The target is an N-acetyltransferase domain-containing protein from Thermoprotei.

Target sequence: MESLEEDSSSLLKVRVRIATPTDKLAVVRILRKSFTGSYRYWSIRDMDETLVLVAELGNRVVGVAEVYTSFVEGYGKVGVVYFLAVDREYRGMGIGRTLVLEAEKLFKRERCLYSAASTVASNTASQRLFRSLGYSLFTRENRVYWDLVDALSAYEDDVVMAKKL

Starting nanobody, numbered sequentially along its chain: QVQLVETGGGLVQPGGSLRLSCTASGFNLGAGVMTWYRQAPGKQRELVAVIYSQFDLPNYTDSVRGRFTISRDNTKNMVYLQMNSLKPEDTAVYYCNVRWTDSWGQGTQVTVSS

Folding the sequences together gives this model.
Amino acid sequence: MESLEEDSSSLLKVRVRIATPTDKLAVVRILRKSFTGSYRYWSIRDMDETLVLVAELGNRVVGVAEVYTSFVEGYGKVGVVYFLAVDREYRGMGIGRTLVLEAEKLFKRERCLYSAASTVASNTASQRLFRSLGYSLFTRENRVYWDLVDALSAYEDDVVMAKKL
Amino acid sequence: QVQLVETGGGLVQPGGSLRLSCTASGFNLGAGVMTWYRQAPGKQRELVAVIYSQFDLPNYTDSVRGRFTISRDNTKNMVYLQMNSLKPEDTAVYYCNVRWTDSWGQGTQVTVSS
């Protein structure tokens, strides 16, 4: 039967697409392993309320982004990266970066003026990722945090990350 | 449990048009992601079109872009796929899916005779 067509170029090529229902089990598995507590609950529940992107290596789903848009007074349409998760066995391969960049393409097509996300202060990996993509970081001491917190559903998060598109 | 019923398929000549309809029972078609898929014999089910209430523009697979239009009518609890300029390669069973449901309807057969 079909032998492996796994070469190094095939295994290193990350492809992002809109999820289909057949991806549900893989997406839920990644979300369950990536989040705990309320983040786990909401990331899974809100799959029905968000556009879900998946990252693939070969036939394997290795990353997930849940995105939406929201209008914010003073900011126009804001694209939101609501949840971002990469299978921990595949971290460090640029998968999270690729998912955010593909989300930004969708946001630009939707004429979003900003892309935004949020996280907790202790999640330095997420903060470093978004900063490397040109996002500015705002804590509760900055008006931008408060301007965006509702649209991002970021009430439990300490850091808002935003980029003008 | 969500039950999906696709209608509007049929036999059509190349260049013709069809309008597929999807009704969903057991929930309201309000917000969320609504999709059309198709499956040709011997092939895997592929995405055709997706519409999401928080995005202004639908997304389409490249082979149908410019020819097909997905839309919805929340007052009738329906999702549609308008198919224009049909080609023989569009021959397939067409399915809708309106959320992350594990349930699929019977689909509706579209046959474009060459």
């Amino acid at each position: 039967m079909e032998s492996l067509e796994e070469d190094s170029s095939s295994l290193l090529k990350v492809r992002v697409r809109i999820a289909t229902p057949t991806d549900k089990l893989a997406v839920v598995r990644i979300l369950r392993k990536s989040f705990t507590g309320s983040y786990r609950y909401w990331s899974i529940r809100d799959m029905d309320e968000t556009l879900v992107l998946v990252a693939e290596l070969g036939n394997r789903v290795v990353g997930v982004a849940e995105v939406y848009t929201s209008f914010v007074e003073g900011y126009g349409k804001v694209g939101v990266v609501y949840f971002l998760a990469v299978d921990r066995e595949y971290r460090g391969m640029g998968i999270g970066r690729t998912l955010v960049l593909e989300a930004e393409k969708l946001f630009k097509r939707e004429r979003c003026l900003y892309s935004a996300a949020s996280t907790v202060a202790s999640n330095t990996a997420s903060q470093r990722l978004f900063r490397s993509l040109g996002y500015s970081l705002f804590t509760r001491e900055n008006r931008v945090y408060w301007d965006l917190v509702d649209a991002l559903s970021a009430y439990e998060d300490d850091v808002v990350m935003a980029k003008k598109l | 449990q969500v039950q999906l019923v696709e209608t509007g398929g049929g036999l059509v000549q190349p260049g013709g048009s069809l309008r597929l309809s999807c009704t969903a029972s057991g929930f309201n078609l309000g917000a969320g992601v609504m999709t059309w898929y198709r499956q040709a014999p011997g092939k895997q089910r592929e995405l055709v079109a997706v519409i999401y209430s928080q995005f202004d523009l639908p997304n389409y697979t490249d082979s149908v872009r410019g020819r097909f239009t997905i839309s919805r009518d929340n007052t009738k609890n329906m999702v549609y796929l308008q198919m224009n300029s049909l080609k023989p390669e569009d021959t397939a069973v067409y399915y809708c899916n309106v959320r992350w449901t594990d349930s699929w309807g019977q689909g509706t057969q579209v046959t474009v005779s060459s």

Nothing here has been measured: every structure and every effect is a computed prediction.

## Mutant 1: Y52->R

The binder's Y52, in CDR2, lies against target E49, T50 and L51 and hydrogen-bonds to the backbone of E49 and T50. With arginine in its place, the modelled interface deteriorates, and no reliable pose emerges. A flexible, charged chain is probably a poor substitute for a ring beside L51, even with an acid nearby. The starting design remains the current lead.

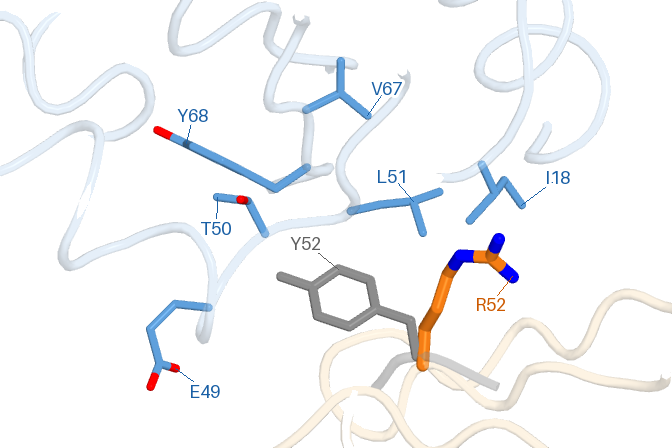
Y52->R overlaid on the earlier pose near target E49, T50 and L51, with the old side chain gray, the new one orange and target residues blue. Each close-up shows one of several predicted models, with close polar atoms joined by dashes; the description keeps to bonds found in a majority of the models.

## Mutant 2: D56->S/R99->F

In CDR2, D56 forms a salt bridge with target K77 and a backbone hydrogen bond to E110, which puts it close to a like charge. In CDR3, R99 only grazes target P21 and D48.

The modelled interface improves greatly, and this mutant becomes the current lead. S56 gives up the salt bridge but keeps the backbone bond and adds a side-chain hydrogen bond to E110. F99 rests on target A19, T20 and P21. Elsewhere, binder V33 pairs backbones with target D48 and binder F55 reaches F107, while binder Y52 trades E49 for I18. Relief of charge repulsion and better nonpolar packing are both plausible causes, and this mutant cannot separate them.

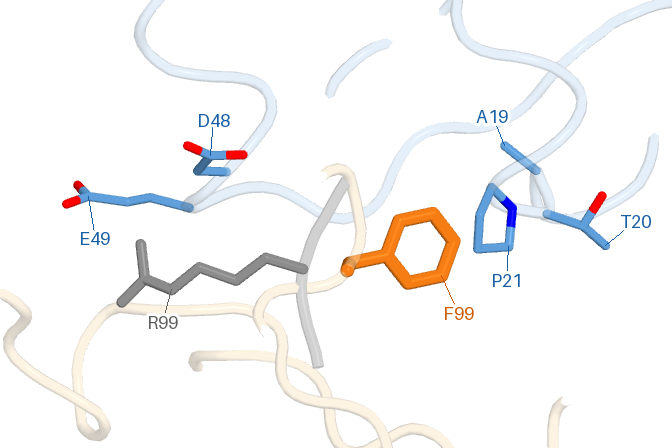
R99->F with target A19, T20, P21, D48 and E49.

## Mutant 3: F99->S

Serine replaces the binder ring that covers target A19, T20 and P21. The modelled interface deteriorates sharply, leaving no dependable pose. A small hydroxyl side chain presumably cannot cover this largely nonpolar patch, so the lead keeps F99.

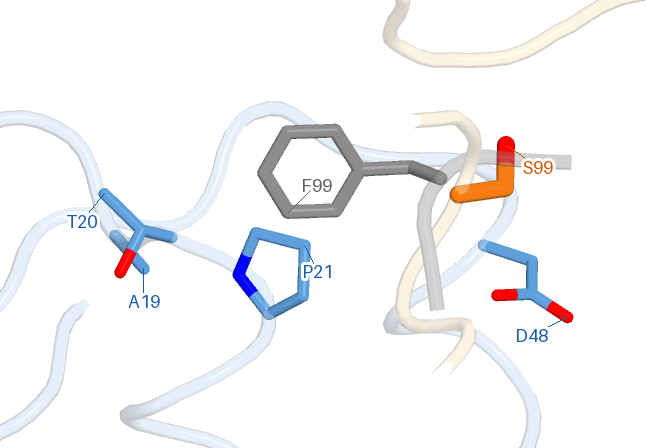
F99->S with target A19, T20, P21 and D48.

## Mutant 4: F99->H

The same ring over target A19, T20 and P21 becomes histidine. The result is a large deterioration of the modelled interface. H99 hydrogen-bonds to the A19 backbone but loses the packing, and the backbone pairing of binder V33 with target D48 disappears. A smaller, polar ring appears insufficient here, even when it finds a hydrogen bond.

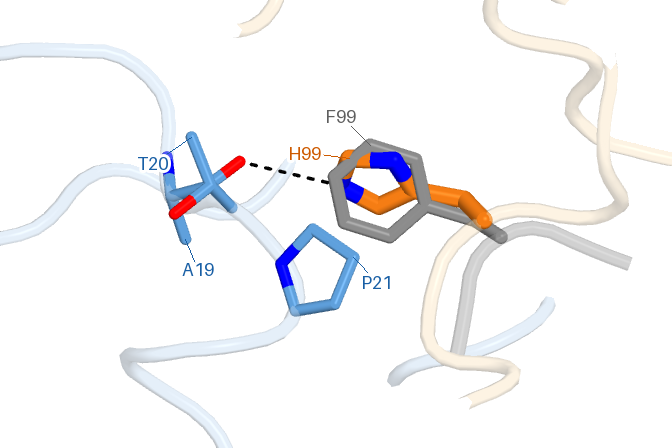
F99->H with target A19, T20 and P21.

## Mutant 5: S56->N/W100->R

Binder S56 hydrogen-bonds to target E110. W100, in CDR3, contacts target A19, P21, K24, M47, D48 and V52, with hydrogen bonds to K24 and the M47 backbone. Together the changes make the modelled interface deteriorate severely, and the binder has no settled placement. Losing the broad indole and putting a positive charge near K24 is a likely cause, though N56 may contribute.

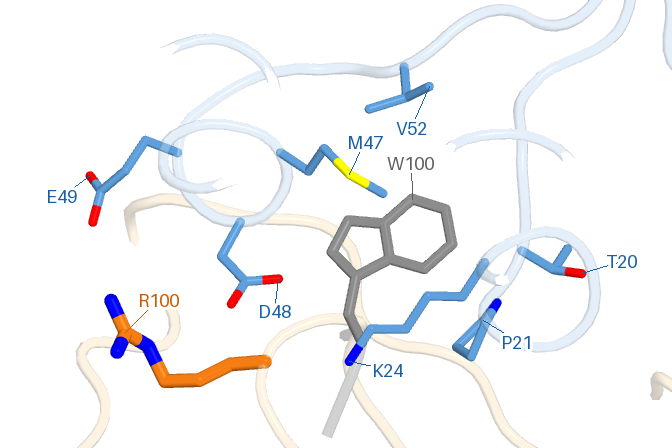
W100->R with target P21, K24, M47, D48 and V52.

## Mutant 6: Y52->F/F99->L

In the current lead, binder Y52 leans on target I18 and L51, and F99 on A19, T20 and P21. Although both replacements are conservative, the modelled interface deteriorates badly and yields no trustworthy pose. Leucine may cover the patch less well than a flat ring, or the tyrosine hydroxyl may matter in a way its contacts do not show.

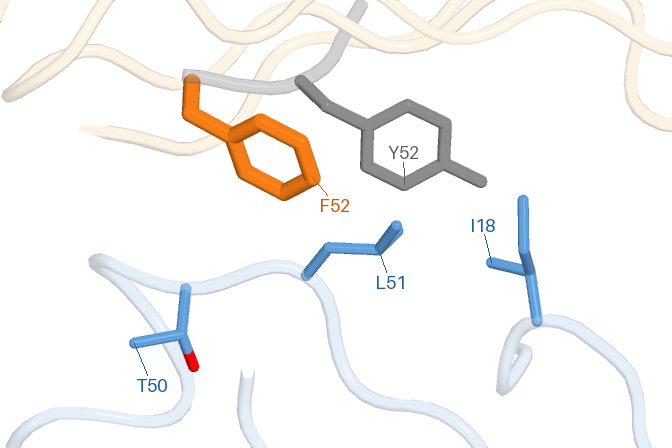
Y52->F with target I18, T50 and L51.

## Mutant 7: S56->H/F99->M

These changes replace the binder's serine bonded to target E110 and its ring on A19, T20 and P21. The modelled interface deteriorates, so neither is kept. H56 preserves the hydrogen bonding to E110, while M99 holds T20 and P21 but lets go of A19. That reduced coverage is the more visible suspect, although the histidine cannot be cleared.

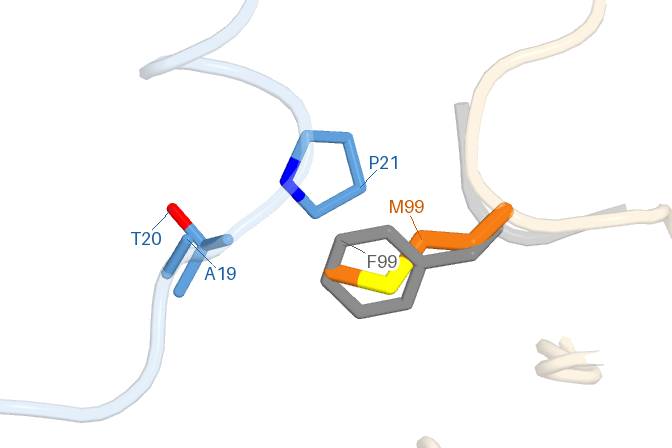
F99->M with target A19, T20 and P21.

## Mutant 8: F55->L

The binder's F55, in CDR2, sits among target L51, V67, Y68, T69, F107 and E110, where strands meet a helix. Leucine makes the modelled interface deteriorate steeply, with no convincing pose. It is hydrophobic too, but probably too short to fill this site.

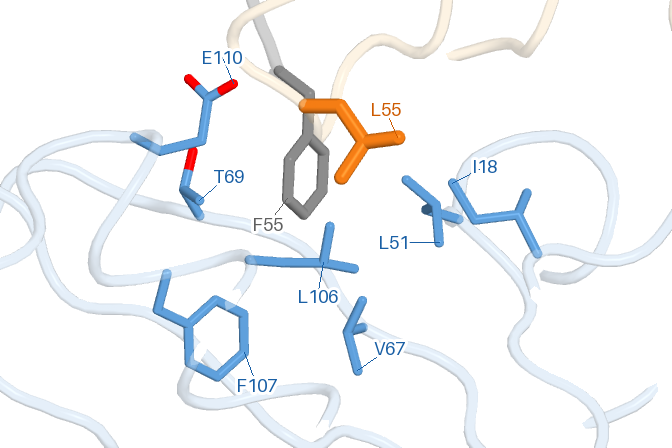
F55->L overlaid on the earlier pose, with target L51, V67, T69, F107 and E110.

## Mutant 9: S56->G/L57->P

Binder S56 bonds to target E110 through backbone and side chain. Its CDR2 neighbour L57 makes a backbone hydrogen bond to E110 and rests against R109. Here the modelled interface deteriorates heavily. G56 retains only the backbone bond, P57 has no consistent contact, and the backbone bonds from binder V33 to D48 and binder Q54 to T69 vanish. Glycine lacks the hydroxyl and proline the backbone NH, so the pair likely strips E110 of donors and may reshape the loop.

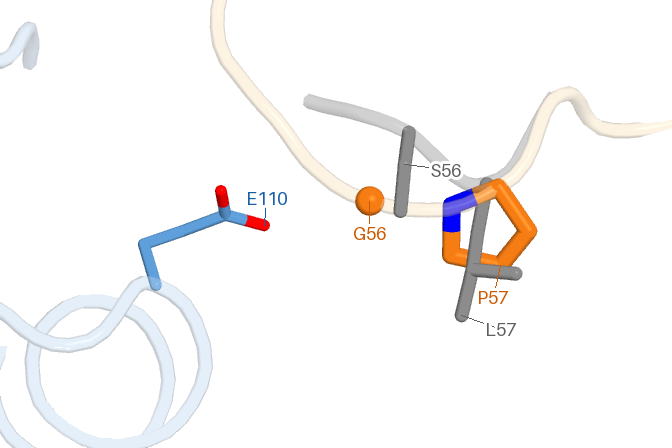
S56->G/L57->P beside target E110, with the earlier binder overlaid on the new pose.

## Mutant 10: F55->M

Methionine replaces the binder ring lodged among target L51, V67, Y68, T69, F107 and E110. Again the modelled interface deteriorates by a wide margin. M55 keeps much of that packing but misses V67 and F107, and a new hydrogen bond from binder S56 to target K77 does not compensate. As with leucine, incomplete filling of the hydrophobic site is the likely problem.

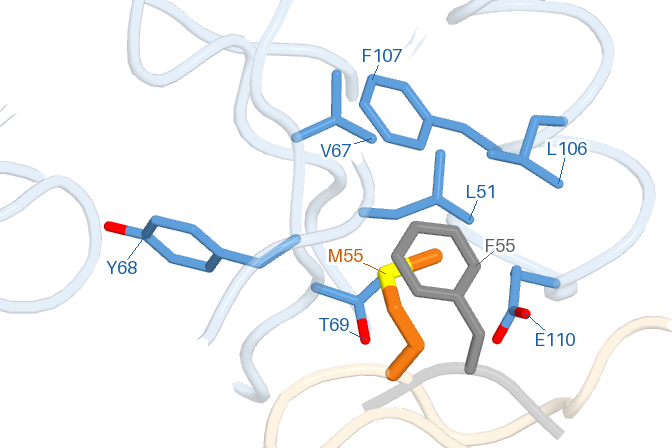
F55->M with target L51, V67, Y68, T69, F107 and E110.

## Mutant 11: S53->R/F99->M

S53, in CDR2, only brushes target E49, while binder F99 covers A19, T20 and P21. A large deterioration of the modelled interface follows. R53 gains packing and a salt bridge with E49, but M99 again loses A19. The fall is greater than in mutant 7, which shares M99, so arginine may carry a cost of its own that the contacts do not explain.

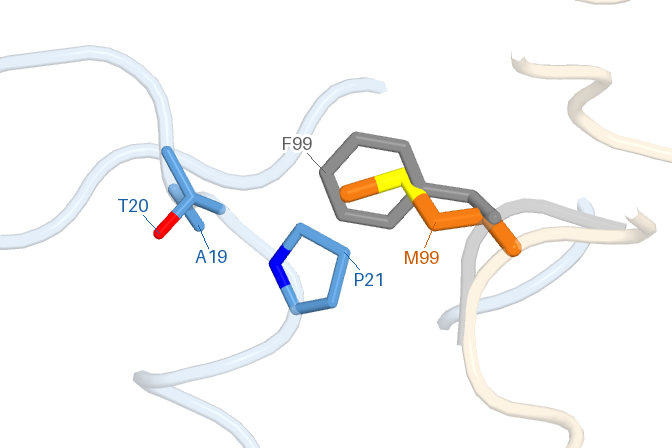
F99->M with target A19, T20 and P21.

## Mutant 12: F55->W/F99->L

The binder's ring beside target V67 and F107 grows, and its ring on A19, T20 and P21 becomes aliphatic. The modelled interface deteriorates drastically, and no firm pose remains. Tryptophan may be too bulky, but L99 also features in mutant 6 and could account for the loss alone.

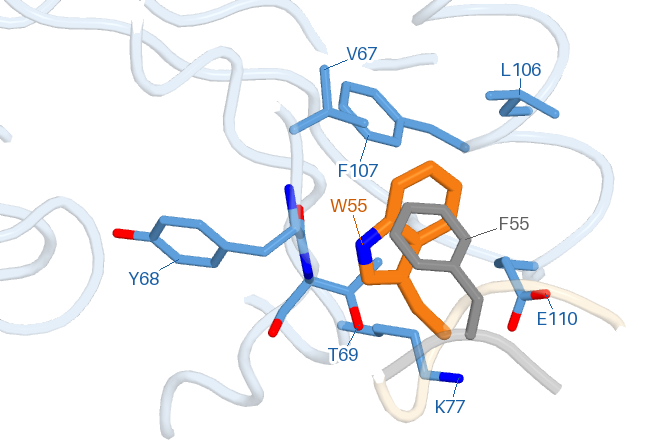
F55->W overlaid on the earlier pose, with target V67, Y68, T69, F107 and E110.

## Mutant 13: F55->Y/S56->N

Binder F55, next to target V67 and F107, gains a hydroxyl, and S56, bonded to E110, becomes an amide. With this pair the modelled interface deteriorates greatly and the binder's placement is uncertain. Burying a hydroxyl among nonpolar residues could be costly. However, N56 is shared with mutant 5, so tyrosine cannot be singled out.

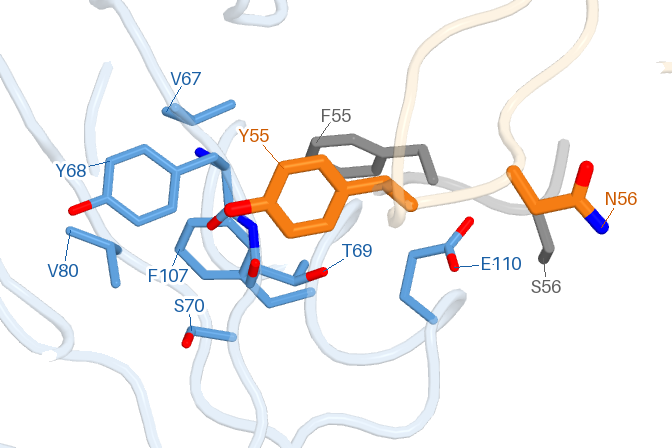
F55->Y/S56->N overlaid on the earlier pose, with target V67, Y68, T69, F107 and E110.

## Mutant 14: G32->K

G32, in CDR1, makes only marginal contact with target D48. With lysine there, the modelled interface improves substantially, and this mutant becomes the current lead. K32 forms a salt bridge with target E49, while binder Y52 slips off I18. The gain probably comes from a side chain reaching the acidic loop, here with a complementary charge, where glycine offered none.

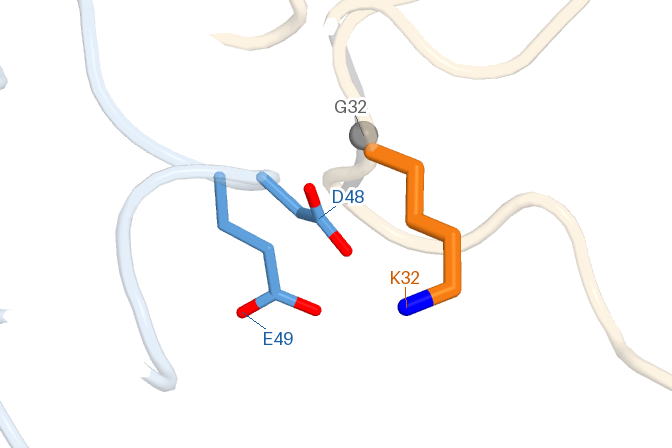
G32->K with target D48 and E49.

## Mutant 15: K32->F/Q54->T

Binder K32 holds the salt bridge to target E49, and Q54, in CDR2, has a backbone hydrogen bond to T69. The modelled interface is essentially unchanged, so the current lead stays. F32 lies against D48 and E49, while T54 keeps the backbone bond and adds packing and a side-chain hydrogen bond to the T69 backbone. Either packing can stand in for charge at position 32, or a gain at 54 offsets a loss there.

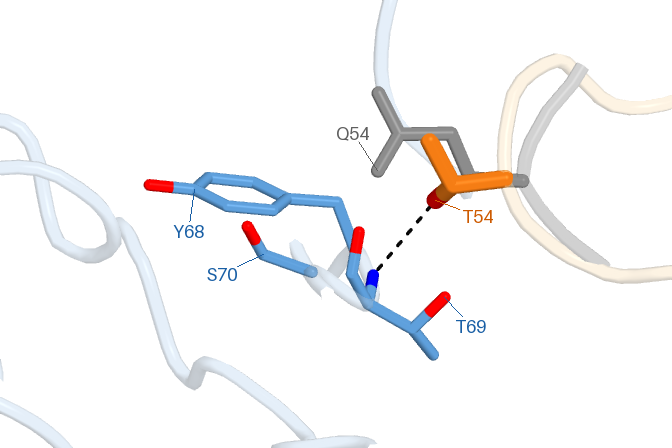
Q54->T with target Y68, T69 and S70.

## Mutant 16: F55->L

Leucine again replaces the binder ring among target L51, V67, Y68, T69, F107 and E110, now with K32 present. The modelled interface deteriorates strongly. L55 reaches only L51 and E110, and the salt bridge from binder K32 to target E49 is lost too. This suggests that the ring helps position the whole binder.

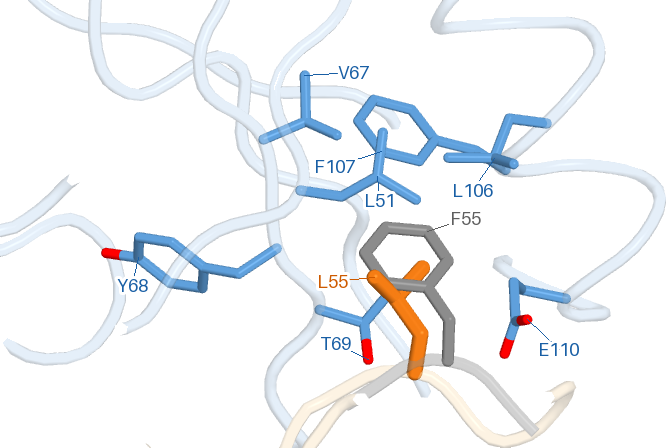
F55->L with target L51, V67, Y68, T69, F107 and E110.

## Mutant 17: F99->G

Glycine removes the binder side chain covering target A19, T20 and P21. Without it, the modelled interface deteriorates a great deal. G99 scarcely meets P21 and D48, and new hydrogen bonds from binder Q54 to the E49 backbone and from the W100 backbone to D48 do not make up for it. Leaving the patch uncovered is the likely cost.

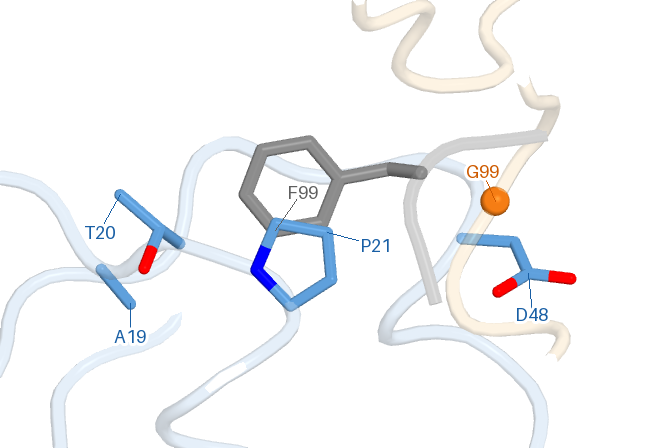
F99->G with target A19, T20, P21 and D48.

## What the predictions favor

The best design is mutant 14, which carries G32->K/D56->S/R99->F. Its modelled interface is confidently placed and greatly improved over the start.

Final sequence: QVQLVETGGGLVQPGGSLRLSCTASGFNLGAKVMTWYRQAPGKQRELVAVIYSQFSLPNYTDSVRGRFTISRDNTKNMVYLQMNSLKPEDTAVYYCNVFWTDSWGQGTQVTVSS

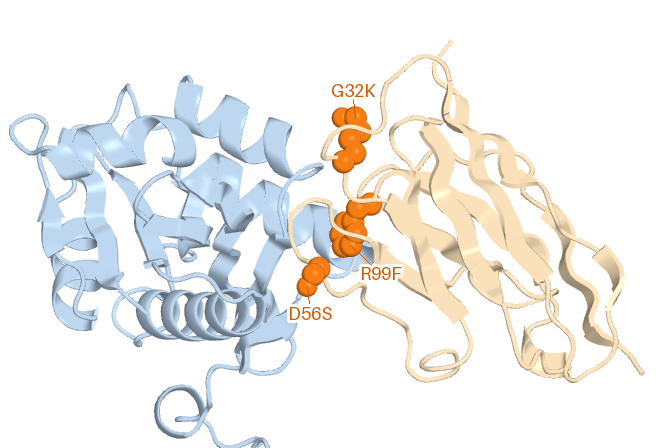
The final complex, with the target pale blue, the binder pale orange and the side chains that differ from the start as orange spheres.

Above all, the predictions favor phenylalanine at binder positions 55 and 99. F55 fills the site lined by target L51, V67 and F107, and F99 covers A19, T20 and P21. Leucine or methionine at 55, and serine, histidine or glycine at 99, are each costly alone. Other replacements at these sites lose ground too, but appear only alongside a second change. Binder W100, between target P21, K24 and M47, and Y52, on L51, also seem best left as they are, with the same caveat for W100.

Around these rings, the predictions favor a small, neutral hydrogen-bond donor at binder position 56 facing target E110, no proline at 57, and a side chain at 32 that reaches target E49. Lysine serves there, and phenylalanine is comparable when paired with T54. Avoid adding positive charge indiscriminately near the acidic loop, since every mutant with a new arginine at 52, 53 or 100 fares worse, and avoid trading aromatic packing for an extra polar contact.